Designing a minibinder for a plant CCHC-type zinc finger protein

The target is a CCHC-type zinc finger protein from flowering plants (Mesangiospermae), or possibly one domain of it.

Target sequence: MVNAKALWESLERKYKTEDAGSKKFVVGKFLDFKMMDSKTVISQVQEFQLILHDIHAEGMVLGESFQVAALIEKLPPTWKDFKNYLKHKRKEMKLEDLIVRLRIEEDNRQSEKKAGNYHQEAKANVVEQEGSKTSSINVLNSLY

The starting binder is helical and has 75 residues: DDDDEEMELAEQFFELYELYEELAEKKGISMEALEKVVDLFIKIIEAFSGYDGVKAAKLLKELKKLLEKLMKEIQ

Predicted structure:
Amino acid sequence: MVNAKALWESLERKYKTEDAGSKKFVVGKFLDFKMMDSKTVISQVQEFQLILHDIHAEGMVLGESFQVAALIEKLPPTWKDFKNYLKHKRKEMKLEDLIVRLRIEEDNRQSEKKAGNYHQEAKANVVEQEGSKTSSINVLNSLY
Amino acid sequence: DDDDEEMELAEQFFELYELYEELAEKKGISMEALEKVVDLFIKIIEAFSGYDGVKAAKLLKELKKLLEKLMKEIQ
């Protein structure tokens, strides 16, 4: 079974001595790029920007509105609700504004994850506490 | 305005790329057909680079028709 990335790489190998082969490879990297939930979004934005730089080097200069749309579309699966929120705001944003919003959202998620991990460690020691009443349980668990 | 149109076209473009990925996983697409799809993706990127929304929209319709045709062929 050939996935899209393997196909782009196969075409590049077939046409590697042609100028079109280099362009096809870079476009393939761009299209096949997908953010994963296992990495931070900000580090993956940096990866995405390197790919955009490669696109530019091939003579394809993508407008800022396209880059904003592309970055939003490539957000990882657990960011689906935030992606939908951003789609309603995207025409108001330059790329730098979007990146700032992504950084803030990731910081928020990491704070919630840290609080959830703290609660989850307490669950492992005490039993599950899903639902509500989190703050009082956190205080008790921190006294262990 | 023009920024709204570009963003809507970009969204359509990525939706069609997802459809293409599904087709590529199913096998049965000839190398010639896949080269046509790849060429269209590149032409669409070039249209976006040239700020030619009319050309991008036309090429997106062509890509959609090609992908729909390919879906029927692999049933």

The site is mostly helical. It includes nonpolar target residues such as L7, V27, F30, L31 and F66, charged ones such as K23, E73, K87 and R90, and a loop around M60. All structures and binding outcomes here are computed predictions, not measurements. Each mutant is made from the current lead, initially the starting binder, and compared with it. Substitution positions always refer to the binder.

1. Binder I45, in helix 2, rests against target F30. Is I to H at position 45 worth synthesizing for tighter binding? Probably not; predicted binding looks unchanged, and the lead stays. Histidine touches target V27, F30, I55, M60 and L62, but burying a polar ring among nonpolar groups may cancel the benefit.

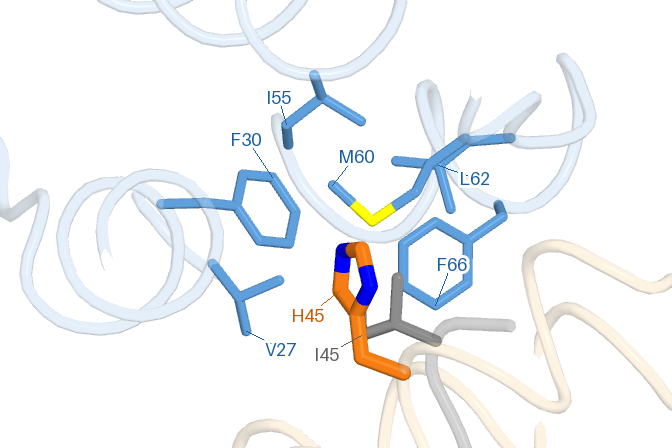
I to H at position 45 near target F30, I55 and L62, with the old side chain gray, the new one orange and target residues blue. These views use one predicted model apiece and draw its polar contacts as dashes; the text goes by what most predictions agree on, which may be fewer bonds.

2. In helix 1, binder E11 forms salt bridges with target K87 and R90 and Y17 touches target L31; in helix 2, E46 pairs with target K23. After E to L at position 11, Y to Q at position 17 and E to P at position 46, is binding more or less avid? Less avid, the model suggests, so the lead stays. Glutamine hydrogen-bonds to the target L31 backbone, but those salt bridges vanish and proline may strain the helix. No substitution can be singled out.

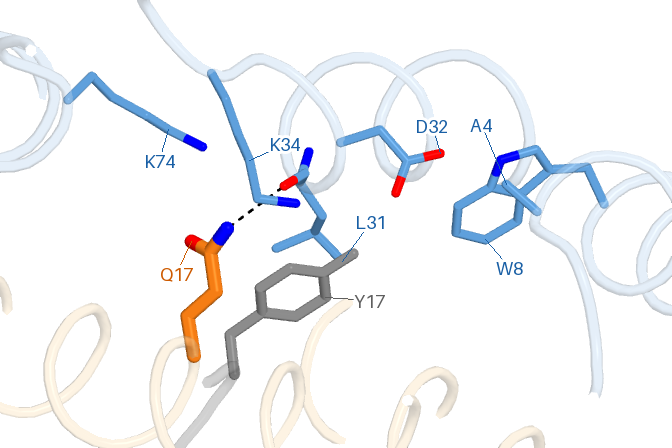
Y to Q at position 17, with target W8, L31 and D32.

3. Binder D4 pairs with target K91, E25 grazes target V2, and F48 lies against target F66. How do D to G at position 4, E to Q at position 25 and F to P at position 48 alter recognition? Predicted recognition worsens, and the mutant is dropped. Positions 4 and 48 lose steady contact, and binder S49 and Y51 release the target loop. Glycine and proline may both destabilize their helices.

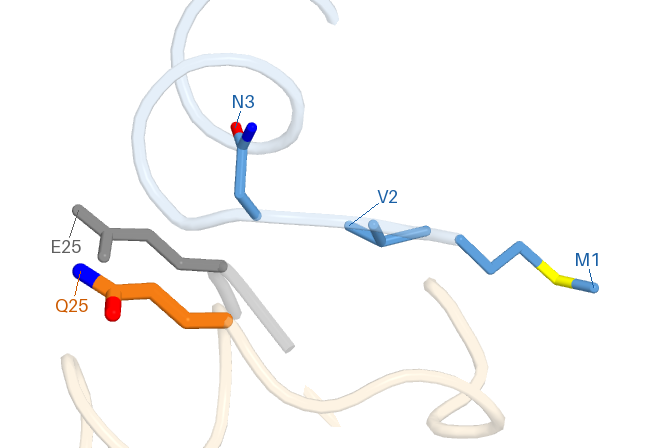
E to Q at position 25, with target M1, V2 and N3.

4. Binder A10, in helix 1, touches target F66. True or false: A to V at position 10 changes binding very little? False; predicted binding improves, and this becomes the current lead. Valine reaches target A69 and A70 as well as F66, probably filling nonpolar space that alanine leaves empty.

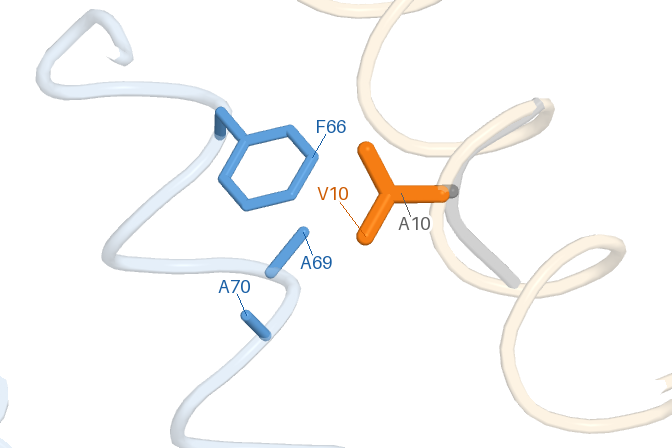
A to V at position 10, with target F66, A69 and A70.

5. One helical turn along, binder F14 contacts target F30, A70, E73 and K74. Would F to T at position 14 make the binder better? Probably not; it is predicted to be far worse, and the lead stays. Threonine keeps only the contact with target E73. It is probably too small and polar to cover this patch.

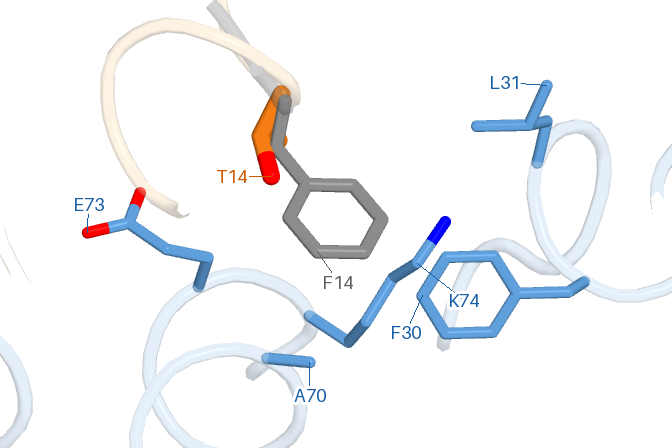
F to T at position 14, with target F30, A70 and E73.

6. Binder F14 covers that same patch, I45 now touches target V27 and F30, and L70, in helix 3, makes no lasting target contact. Do F to I at position 14, I to M at position 45 and L to I at position 70 help or harm? They help predicted binding, and all three enter the current lead. Binder I14 touches target A70 and E73, M45 adds target L62 and F66, and I70 stays off the interface. Flexible, nonpolar methionine may fit its pocket well, but the credit cannot be divided.

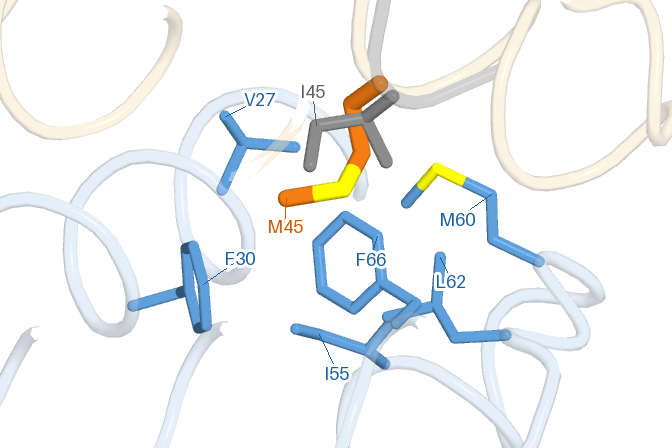
I to M at position 45, with target V27, F30, L62 and F66.

7. Binder S49, in helix 2, touches target M60 and hydrogen-bonds to the target V61 backbone. Is S to A at position 49 worth making? Probably not; computed binding is about the same, so the lead stays. Alanine keeps the M60 contact, and the lost hydrogen bond appears dispensable.

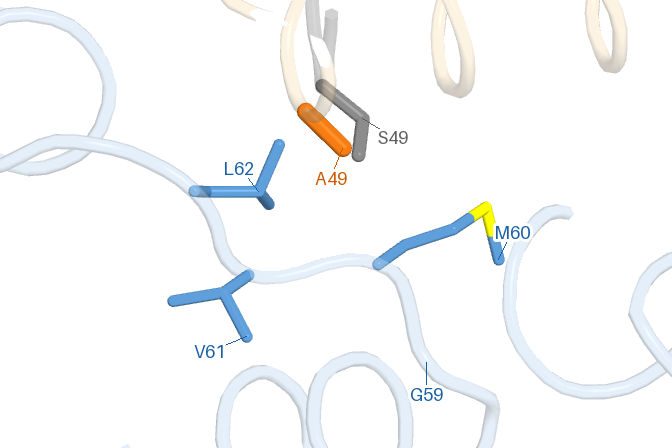
S to A at position 49, with target M60 and V61.

8. Binder E6, in helix 1, only brushes target S65 and F66. After E to L at position 6, is binding more or less avid? Apparently neither in the model, and the lead stays. Leucine settles against both residues, but binder M7 trades some of its contacts for others, perhaps leaving no net gain.

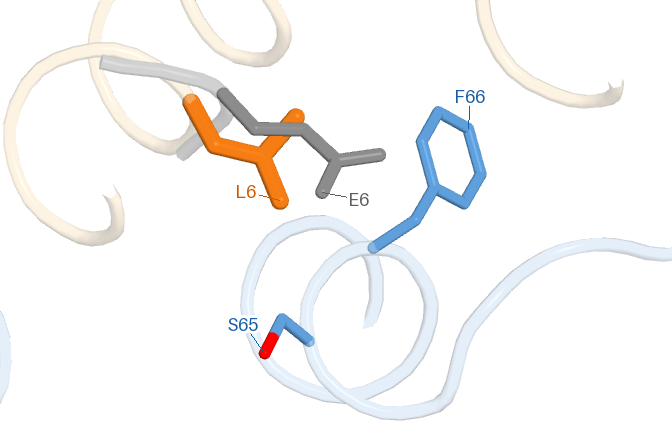
E to L at position 6, with target S65 and F66.

9. Nearby, binder E8 scarcely reaches target R90. How does E to M at position 8 alter recognition? Predicted recognition is unchanged, and the lead stays. Methionine is just as peripheral, which probably explains why the charge matters little.

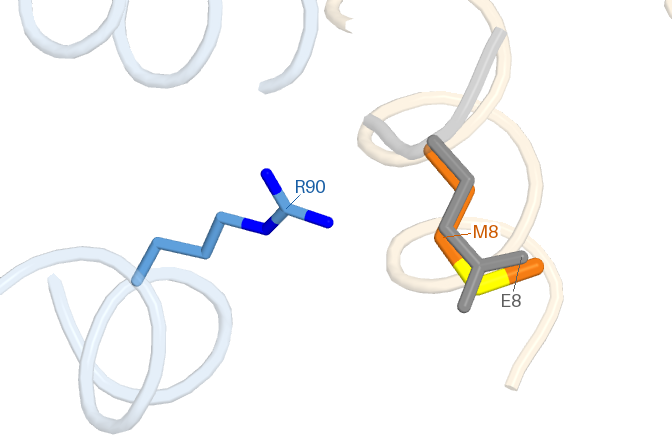
E to M at position 8, with target R90.

10. Binder F41, in helix 2, leans on target L31. True or false: F to V at position 41 changes binding very little? False; predicted binding deteriorates, and the mutant is dropped. Valine touches target V27 instead, the binder shifts, and helix 1 loses contacts with target S65, V68 and A69. The large ring may help seat the binder.

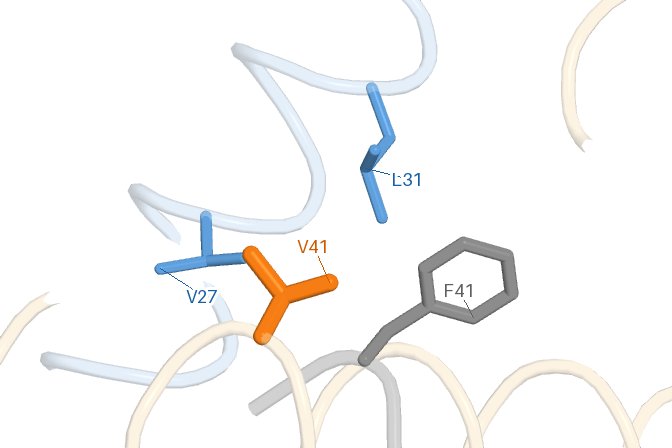
F to V at position 41, with target V27 and L31.

11. Binder F13 touches target L31, loop residue I29 has no stable target contact, and I42 meets target W8, K24 and V27. Would F to K at position 13, I to D at position 29 and I to L at position 42 make the binder better? Probably not; the prediction is far worse, and the lead stays. The model cannot place this mutant reliably, so its contacts are unknown. Replacing two nonpolar residues with charges could disturb the interface or the fold.

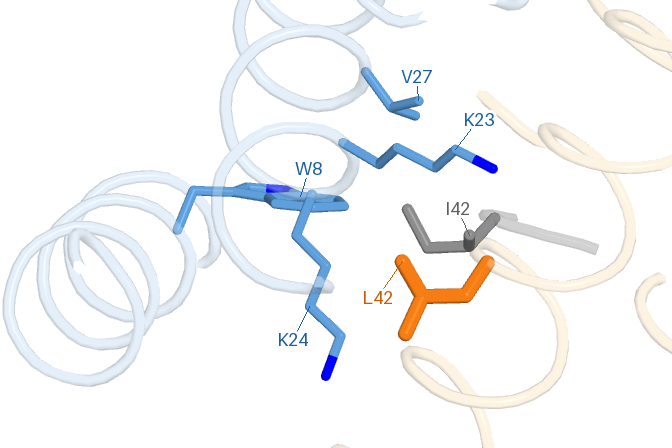
I to L at position 42, laid onto the earlier design's pose, with target W8, K24 and V27.

12. Binder E25 has no lasting target contact, while F41 and F48 touch target L31 and F66, respectively. Do E to Q at position 25, F to M at position 41 and F to Y at position 48 help or harm? They greatly harm predicted binding, so the lead stays. Both contacts persist and methionine adds target W8, though binder D3 loses its hydrogen bond to target S65. The contacts do not explain so large a drop.

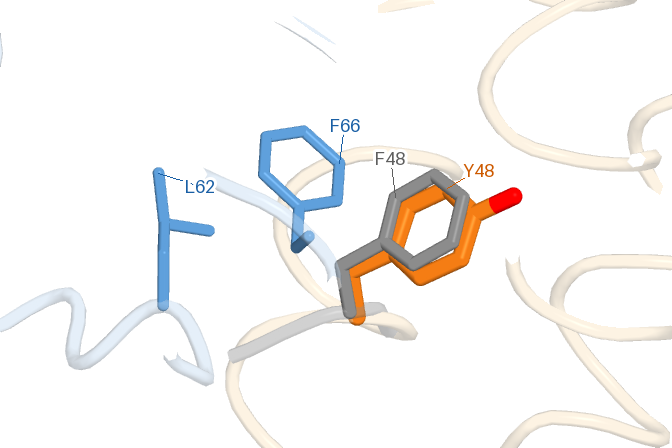
F to Y at position 48, with target L62 and F66.

13. Binder E11 pairs with target K87 and R90 while lying against the like-charged target E73. Is E to D at position 11 worth synthesizing? Probably not; predicted binding barely moves, and the lead stays. Aspartate keeps both salt bridges and remains near E73, so either acid seems to serve.

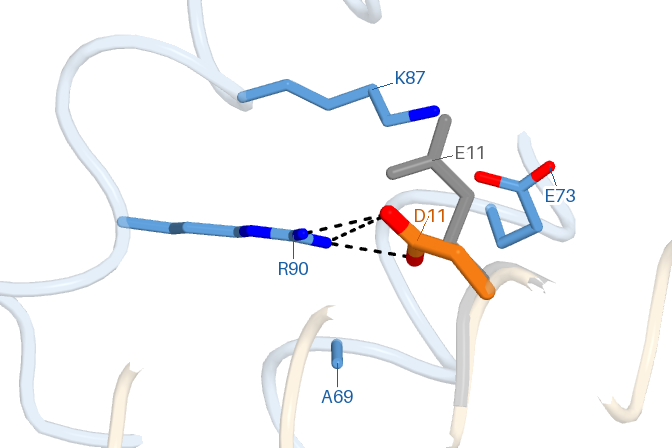
E to D at position 11, with target E73, K87 and R90.

14. Binder S49 sits against target M60 and the V61 backbone. After S to Q at position 49, is binding more or less avid? Much less avid, by prediction, and the lead stays. Glutamine hydrogen-bonds to the target G59 backbone instead, and helix 1 loses some contacts with target S65 and K91. Since alanine is tolerated, extra bulk is a likelier cause than the missing V61 bond.

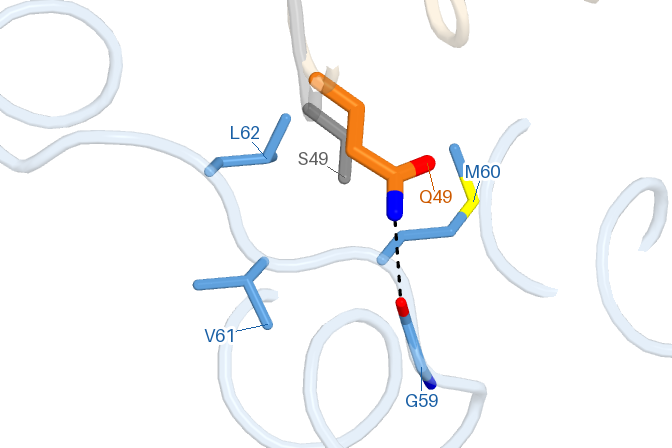
S to Q at position 49, with target G59, M60 and V61.

15. Binder F13 touches target L31, E15 lies near target E73, and L34 meets target V2 and L7. How do F to M at position 13, E to D at position 15 and L to Y at position 34 alter recognition? Modelled recognition is about the same, so the lead stays. Methionine contacts target F30 and F66 instead, aspartate remains near E73, and tyrosine makes no steady contact. Gains and losses may cancel.

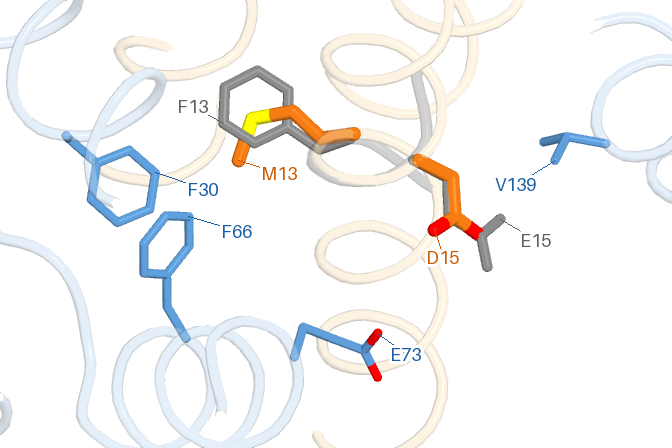
F to M at position 13 and E to D at position 15, with the old binder laid onto the new pose, near target F30, F66 and E73.

16. Binder E25 lacks a steady target contact, V38 touches target L7, W8 and L11, and I42 touches target W8, K24 and V27. True or false: E to I at position 25, V to M at position 38 and I to W at position 42 change binding very little? True, as predicted, and the lead stays. Binder I25 grazes target V2 and N3, M38 keeps valine's partners, and W42 exchanges target W8 for K23 and M60. This surface seems to accept extra bulk without rewarding it.

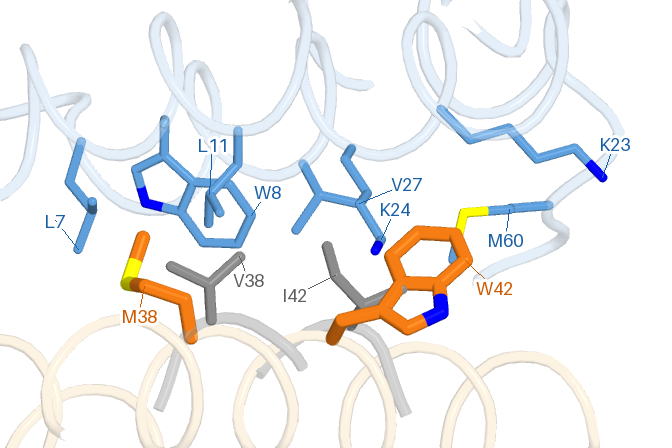
I to W at position 42 and V to M at position 38, with target L7, W8, K23, V27 and M60.

The best design is mutant 6, predicted to bind far better than the start. It carries A to V at position 10, F to I at position 14, I to M at position 45 and L to I at position 70.

Final sequence: DDDDEEMELVEQFIELYELYEELAEKKGISMEALEKVVDLFIKIMEAFSGYDGVKAAKLLKELKKLLEKIMKEIQ

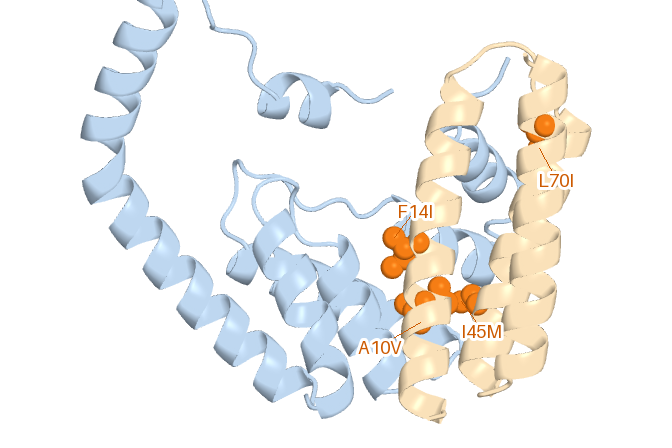
The final complex, with the target pale blue, the binder pale orange and side chains that differ from the start as orange spheres.

The predictions favor a nonpolar interface built from two binder helices. In helix 1, they favor valine at position 10 against target F66, A69 and A70, and a sizeable nonpolar residue at 14. In helix 2, they favor phenylalanine at 41 against target L31, nonpolar residues at 38 and 42, and a small residue at 49 beside target M60. Methionine at 45 and phenylalanine at 48 also fit, though neither is tested in isolation. The best design keeps acids at binder positions 11 and 46, facing target K87, R90 and K23.

The predictions argue against threonine at binder position 14, valine at 41 and glutamine at 49. With less certainty, because the substitutions come in groups, they also disfavor proline or glycine in the contacting helices and charges in place of nonpolar residues. Extra contacts alone do not ensure better predicted binding.